Designing a minibinder against bacterial RecX

A histidine at the end of a helix is the landmark of this site on the bacterial regulatory protein RecX. Its helix mixes arginines with isoleucines, while the next helix presents leucines and acidic side chains.

Target sequence: MDAYNKAIKLLSKQDYSEPRLRQKLQTAGMSDEMIQSAILKLKEQNLLKESAFIDSFVRKHMRKGFSISYIKEKLERDNITVDEERIKVIFESEDLTHSKQIKNLIDKKTPSNFRHIDRQKLINRLIRHLHSKGHNIDDGLSYLETML

Starting binder, 78 residues: SNSKDDETSVFVVLLNAPPFEETDDDDKIIILLIFKPKKDGKWRAEVYRVKKKNFLDALKKFPKNIREKAEKEYKEIQ

The predicted pose of the binder on its target:
């Protein structure tokens, strides 16, 4: 299987950034010359689009509860710089507000029997979870006030 | 009658900063959460952020009931 056909099969399953696609093809044993030729051909055919990758990446991570700033940071690790406003437009298209995101994260980590467990351990778990998803703790306080 | 100070809940949470990197212990951030009862039966939350190395000194400016609860919780996370 040549590099172009391998790349087409990979792209049929999910979107890739160019660096990530190159890495997959290198792992598959393709030479640098084969990879570069395939990438150029994909770009000429409009089949490897950074904008499509950004859209898929943002939607996937926002649905997992990650903050805008965290998603921006992760994209920068793939050498993709995205204006925060562009990410906000994608959030708006999904009708997902910051408060809905926070509420969902807290609810997923709060067992139905939470009144019978150690409150310090529950609060530690909730705060760490929000923090690990890149959220400001202040944004969860109003909802936590209603739970206690 | 019990004092409202007995109803105050204090939580101490130790976090890496930033969230995706392991932070040296002295540079970790402590979140101090204080939930005070309100007249309507709901809670008011206050949050304070301080580097772990400065936490005990920072507690000196809090009322005794808050400071003692925070010190207890701090010892439990060591």
């Amino acid at each position: 299987m040549d590099a172009y056909n391998k790349a087409i099969k990979l792209l049929s399953k999910q979107d890739y950034s160019e660096p990530r696609l190159r890495q997959k093809l290198q792992t598959a044993g393709m030479s640098d010359e084969m990879i570069q030729s395939a990438i150029l051909k994909l770009k000429e055919q409009n089949l490897l689009k950074e904008s499509a990758f950004i859209d898929s990446f943002v939607r996937k991570h926002m649905r997992k509860g990650f903050s805008i700033s965290y998603i921006k940071e992760k994209l920068e690790r793939d050498n993709i710089t995205v204006d925060e406003e562009r990410i906000k437009v994608i959030f708006e298209s999904e009708d997902l507000t910051h408060s809905k995101q926070i509420k969902n994260l807290i609810d997923k980590k709060t067992p139905s029997n939470f009144r019978h467990i150690d409150r310090q351990k529950l609060i530690n778990r909730l705060i760490r979870h929000l923090h690990s998803k890149g959220h400001n703790i202040d944004d969860g306080l109003s909802y936590l006030e209603t739970m206690l | 009658s019990n004092s409202k100070d007995d109803e105050t809940s204090v939580f101490v949470v130790l976090l890496n900063a930033p969230p995706f990197e392991e932070t040296d212990d002295d540079d970790k951030i402590i979140i101090l959460l204080i939930f005070k009862p309100k007249k309507d039966g709901k809670w008011r939350a206050e949050v304070y952020r301080v580097k772990k190395k400065n936490f005990l000194d920072a507690l000196k400016k809090f009322p005794k009931n808050i400071r003692e609860k925070a010190e207890k919780e701090y010892k439990e996370i060591q």

That histidine is the target's His131. The binder's first strand runs along the target from Arg119 to Arg128, and the following loop passes over His131 to reach target Tyr70. The second and third strands mainly cover the target from Asn136 to Leu148. All structures and binding effects here are computed estimates that would need confirming by experiment. Each candidate is made from, and compared with, the best design so far, called the reference.

The L15M+F20V+F35I variant shows greatly reduced predicted binding. In the reference, binder Leu15 rests against target Ile127, Arg128 and His131, Phe20 against target Tyr70, Glu73 and Arg77, and Phe35 against target Leu144, Glu145 and Leu148. The candidate cannot be placed reliably on the target. Removing two aromatic rings may cost too much packing surface, but the three replacements cannot be separated.

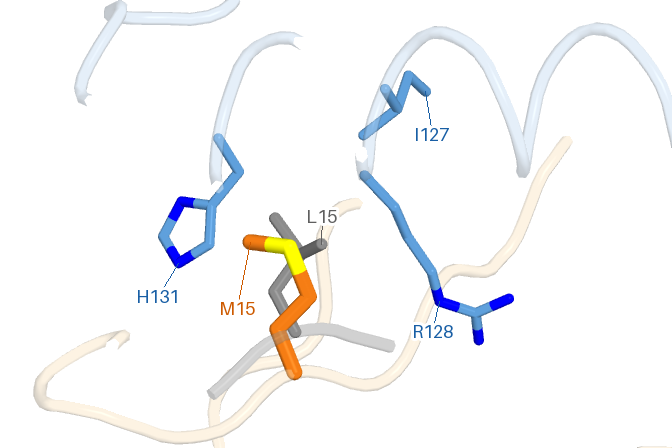
L15M beside target Ile127, Arg128 and His131, with the old side chain gray, the new one orange and the target's residues blue. The close-ups each come from a single predicted structure, whose polar contacts are dashed; only those that persist from model to model count as bonds in the text.

As for V12E, this binder is predicted to hold the target more loosely. The backbone of binder Val12 hydrogen-bonds to target Gln120, whereas Glu12 finds no lasting partner. The binder shifts, and its Phe11 leaves target Arg119, Gln120 and Ile123, although its Phe35 and Trp43 pick up contacts there. Valine suits a strand better than glutamate does, so the replacement may disturb how this strand is presented.

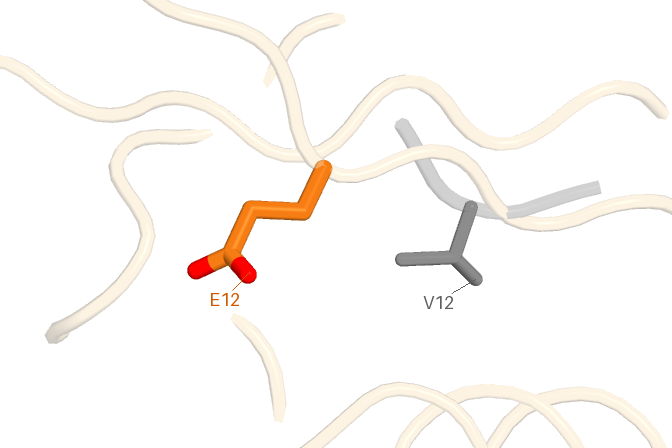
V12E, with the old binder laid onto the new pose and no target residue close enough to draw.

For F11Y, the computed result is binding roughly level with the reference. Binder Tyr11 lies against target Arg119, Gln120 and Ile123 just as the phenylalanine does, while binder Phe35 loses touch with target Glu145. The ring seems to do the work, with no evident benefit from the hydroxyl, and Phe11 stays.

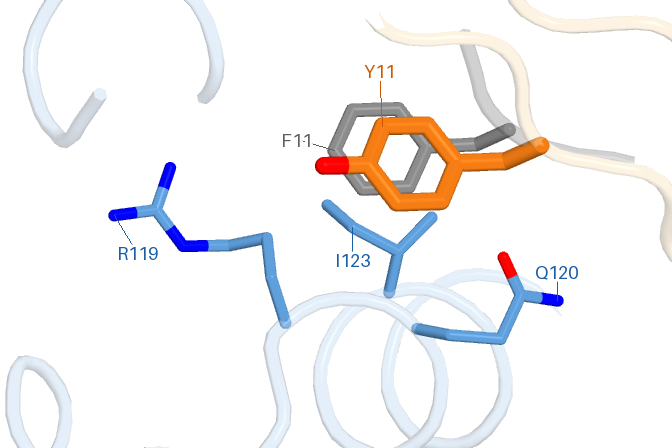
F11Y with target Arg119, Gln120 and Ile123.

F11Y+F20M+L33D is expected to leave the binder attached far less tightly. No dependable pose emerges. Since F11Y alone is tolerated, suspicion falls on the other two replacements. Methionine removes the binder loop's aromatic ring, and aspartate puts a charge where binder Leu33 meets target Ile127. Burying a carboxylate against hydrocarbon is usually costly, though this candidate does not isolate that effect.

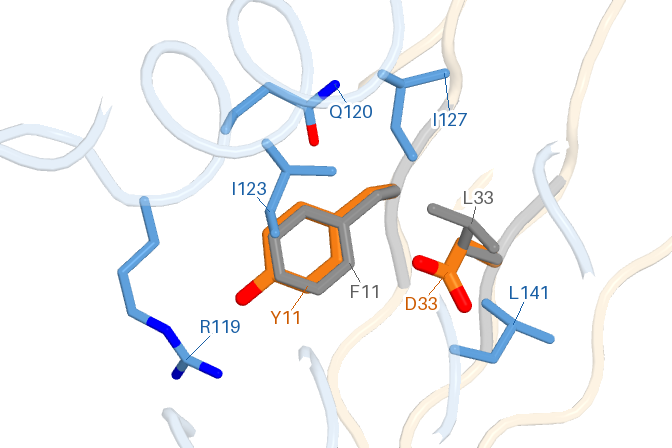
F11Y and L33D, laid onto the earlier design's pose, with target Arg119, Gln120, Ile123, Ile127 and Leu141.

The L33I variant shows reduced binding in the model. Binder Ile33 still touches target Ile127, and binder Ile31 gains target Ile137, but the binder's Phe11 and Phe35 lose target Arg119 and Leu144, respectively. Moving the side chain's branch nearer the backbone may alter how the sheet sits, even with hydrophobic character preserved.

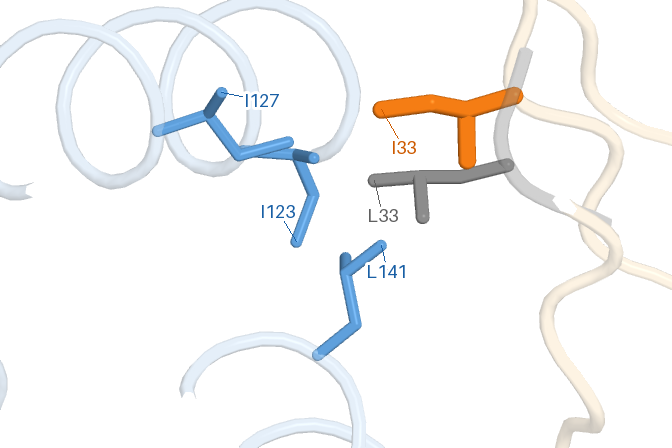
L33I among target Ile123, Ile127 and Leu141.

With S9P+P18V+E73Q, the binder is predicted to bind much like the reference. Binder Pro9 gives up serine's hydrogen bond to target Arg119, Val18 only grazes target His131, and binder position 73 trades packing against target Gln120 for a hydrogen bond to Arg128. Contacts elsewhere come and go as well, plausibly cancelling out. The starting design remains the reference.

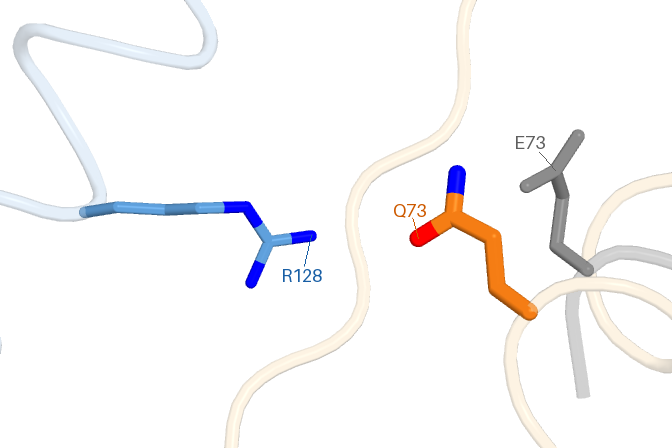
E73Q near target Arg128, with the old binder laid onto the new pose.

For A45R, the predicted result is a gain in binding over the reference. On the binder's third strand, Ala45 touches target Leu141 and Glu145 and makes a backbone hydrogen bond to the latter. Arginine keeps the Leu141 contact, reaches target Ser142 and forms a salt bridge with Glu145. Its hydrocarbon stem and charged tip appear well matched to a leucine beside an acid. Binder Leu33 also takes over from Val47 against Leu141. This candidate becomes the reference.

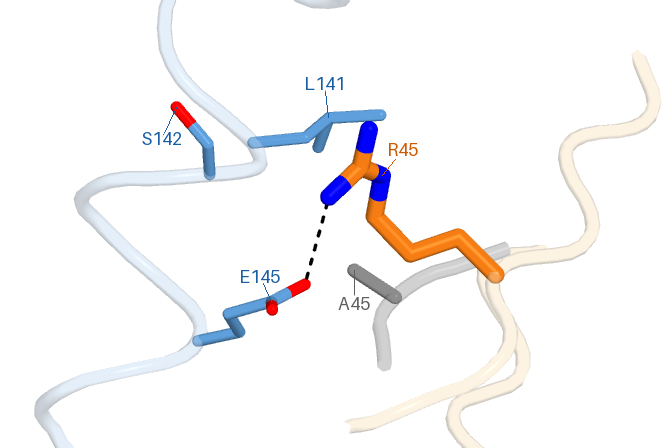
A45R with target Leu141, Ser142 and Glu145.

K36F is expected to leave binding about as tight as before. Neither lysine nor phenylalanine at this position on the binder's second strand makes a persistent contact with the target, which probably explains why such different side chains are interchangeable. The replacement is not kept.

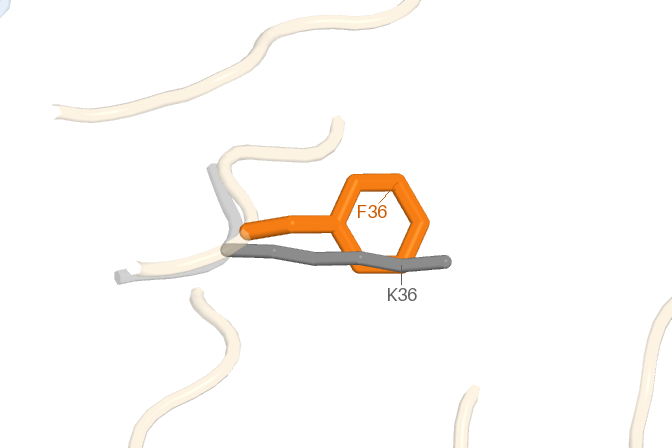
K36F, with no target residue near enough to draw.

The L15K variant shows sharply reduced predicted binding. Binder Leu15 nestles against target Arg128 and His131 in the reference, and with lysine there is no trustworthy arrangement of the complex. A likely reason is that a positive charge now sits beside an arginine, where leucine offers a nonpolar surface.

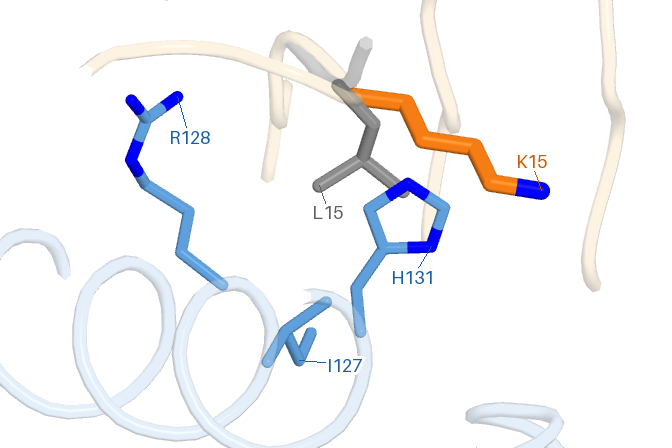
L15K, laid onto the earlier design's pose, with target Ile127, Arg128 and His131.

As for F11I+E21P+R49V, the modelled binding is much looser. Binder Ile11 retains target Gln120 and Ile123 but lacks the ring's reach to Arg119 and Leu148. Pro21 removes the salt bridge from binder Glu21 to target Arg77, and Val49 removes binder Arg49's hydrogen bond to target Asn136 and salt bridge to Asp138. The binder shifts, and its Phe35 loses target Glu145 and Leu148. Any of these losses could contribute.

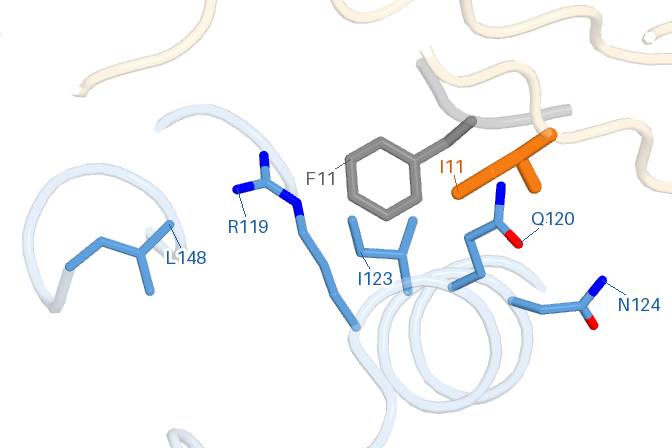
F11I with target Arg119, Gln120, Ile123, Asn124 and Leu148.

For E21S+F35M+R49W, the computed result is a large loss of binding. Binder Ser21 no longer engages target Arg77, and Met35 keeps target Leu148 but not Glu145. Binder Trp49 merely brushes target His131, leaving Asn136 and Asp138 behind. The same two salt bridges vanish as in the previous candidate, suggesting that at least one matters and that bulk is no substitute.

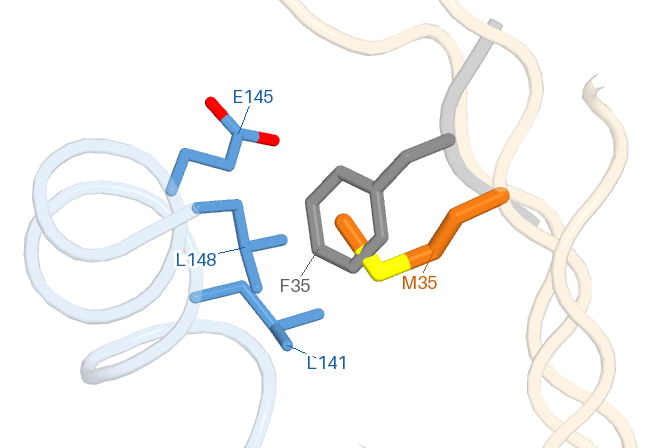
F35M beside target Leu141, Glu145 and Leu148.

F20V+R45W+E73R is expected to leave binding about as tight as the reference's. Binder Val20 keeps only target Tyr70, and Arg73 still lies against target Gln120. Binder Trp45 gives up the salt bridge but spreads over target Leu141, Glu145 and Leu148 and hydrogen-bonds to the Leu141 backbone. That broad contact may offset losses elsewhere, including binder Trp43's packing. None of the three is carried forward.

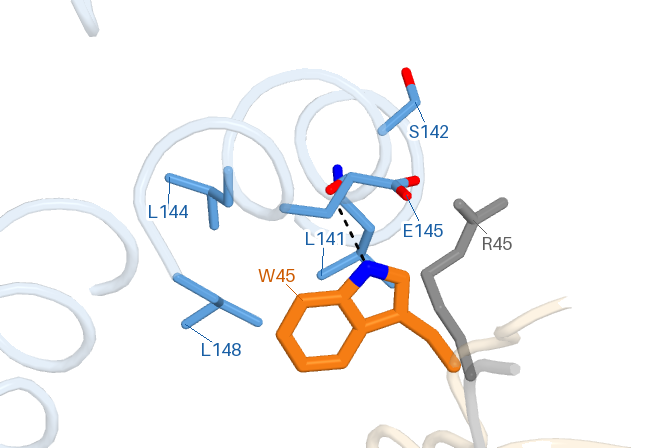
R45W with target Leu141, Ser142, Leu144, Glu145 and Leu148.

The V12H+W43I+E73R variant shows much weaker predicted binding. In the reference, binder Trp43 covers target Glu145 and Leu148, while Val12 skims target Gln120 and Asn124. The candidate has no reliable pose. E73R is tolerated in the previous combination, so the lost indole or a disturbed first strand seems the likelier cause.

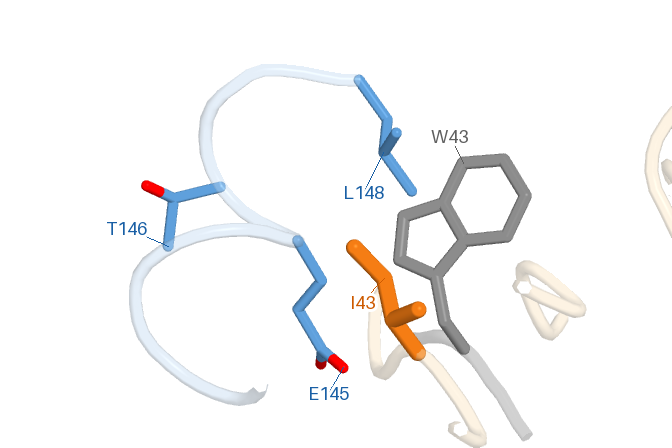
W43I, laid onto the earlier design's pose, with target Glu145, Thr146 and Leu148.

With S9D+L15E+E73D, the binder is predicted to hold on far more loosely. In the reference, binder Ser9 lightly touches target Leu148, Leu15 meets target Arg128 and His131, and binder Glu73 meets target Gln120. The candidate cannot be positioned with confidence. Together with L15K, this suggests that position 15 needs nonpolar surface more than a charge of either sign, although the two aspartates may share responsibility.

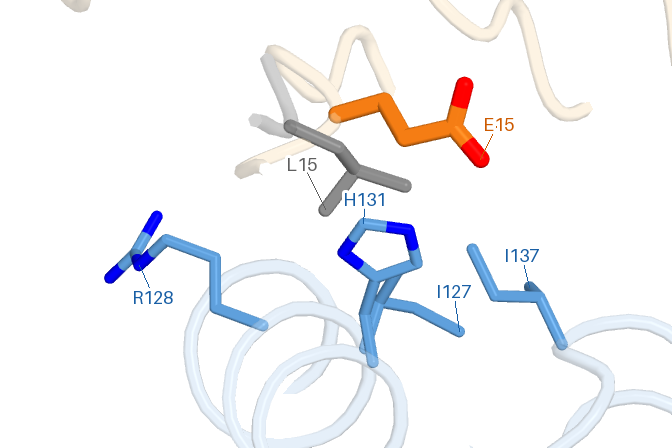
L15E with target Ile127, Arg128, His131 and Ile137.

For S9R+N16P+E73H, the computed result is a gain in binding. Binder Arg9 turns a glancing contact with target Leu148 into a hydrogen bond to its backbone. Binder Pro16 preserves asparagine's backbone hydrogen bond to target His131 and adds packing against Arg128 and His131, while His73 stays on target Gln120. Further along the loop, binder Pro19 moves from target His131 to Tyr70, and Phe20 gains target Lys74 and a backbone hydrogen bond to Arg77. Proline may steady the loop, but no single replacement can take the credit. All three join A45R in the new reference.

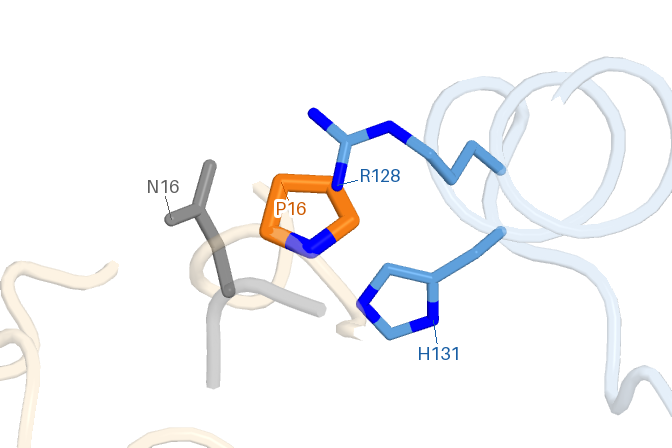
N16P beside target Arg128 and His131.

F20V+R45V+R49M is expected to leave the binder bound far less tightly. Binder Val20 loses the ring's contacts with target Tyr70, Glu73, Lys74 and Arg77. Binder Val45 keeps target Leu141 but cannot pair with Glu145, and Met49 lets go of target Asn136 and Asp138. Since F20V is tolerated in an earlier combination, losing both arginines may matter most, though the loop has changed since then.

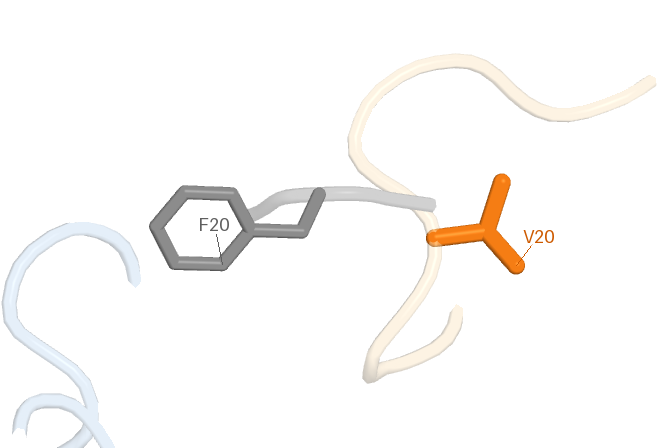
F20V, with the old binder laid onto the new pose and no target residue within drawing distance.

The D24K variant shows essentially unchanged predicted binding. This binder loop position has no stable contact with the target as either aspartate or lysine, so the charge reversal presumably lies too far from the interface to count. Asp24 stays.

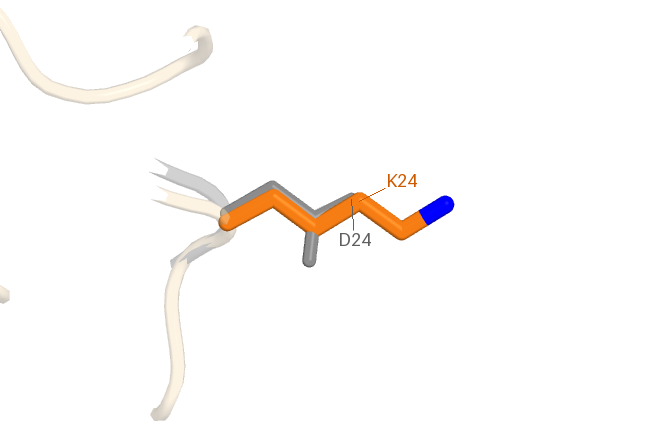
D24K, with no target residue close enough to show.

As for V10I+P16L+V47N, binding is modelled as much looser. Binder position 10 just skims target Gln120 either way, and Asn47 exchanges valine's faint contacts with target Asp138 and Leu141 for a hydrogen bond to Asp138. Binder Leu16 keeps the backbone bond to target His131 but loses proline's packing on Arg128 and His131. A more flexible loop, or asparagine's poorer fit to a strand, may outweigh the new bond.

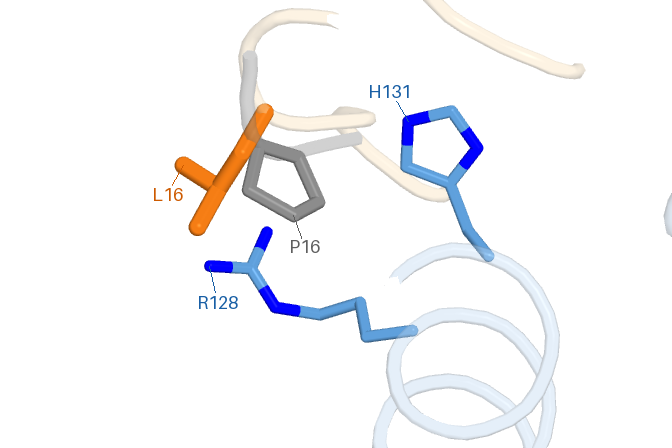
P16L with target Arg128 and His131.

The best design overall carries S9R+N16P+A45R+E73H. It is predicted to bind far better than the starting design, and its interface is modelled with confidence.

Final sequence: SNSKDDETRVFVVLLPAPPFEETDDDDKIIILLIFKPKKDGKWRREVYRVKKKNFLDALKKFPKNIREKAEKHYKEIQ

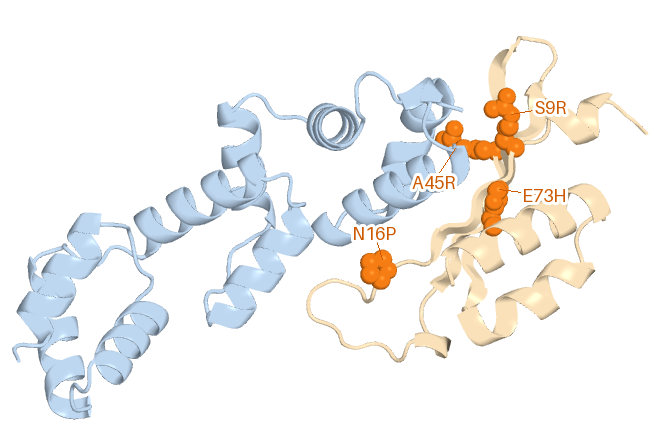
The whole final complex, with the target pale blue, the binder pale orange and the side chains that differ from the start as orange spheres.

The predictions favor a binder with a nonpolar sheet face bordered by well-placed charges. On the first strand, that means an aromatic ring at position 11 against target Arg119, Gln120 and Ile123, followed by valines at 12 and 13. Leucine is preferred to isoleucine at binder position 33, over target Ile127 and Leu141, while binder Phe35 and Trp43 cover target Glu145 and Leu148. Arginines at binder positions 45 and 49 pair with target Glu145 and Asp138. A45R is the only gain traced to a single replacement, though tryptophan there is tolerated in combination.

Around target His131, the predictions favor binder Leu15 and Pro16, the latter introduced together with Arg9 and His73, with Phe20 reaching the helix that carries target Tyr70. They argue against charges at binder positions 12 and 15, and less directly at 33, and against stripping away several rings or salt bridges at once. The replacements at binder positions 24 and 36, which make no lasting contact with the target, offer no predicted benefit.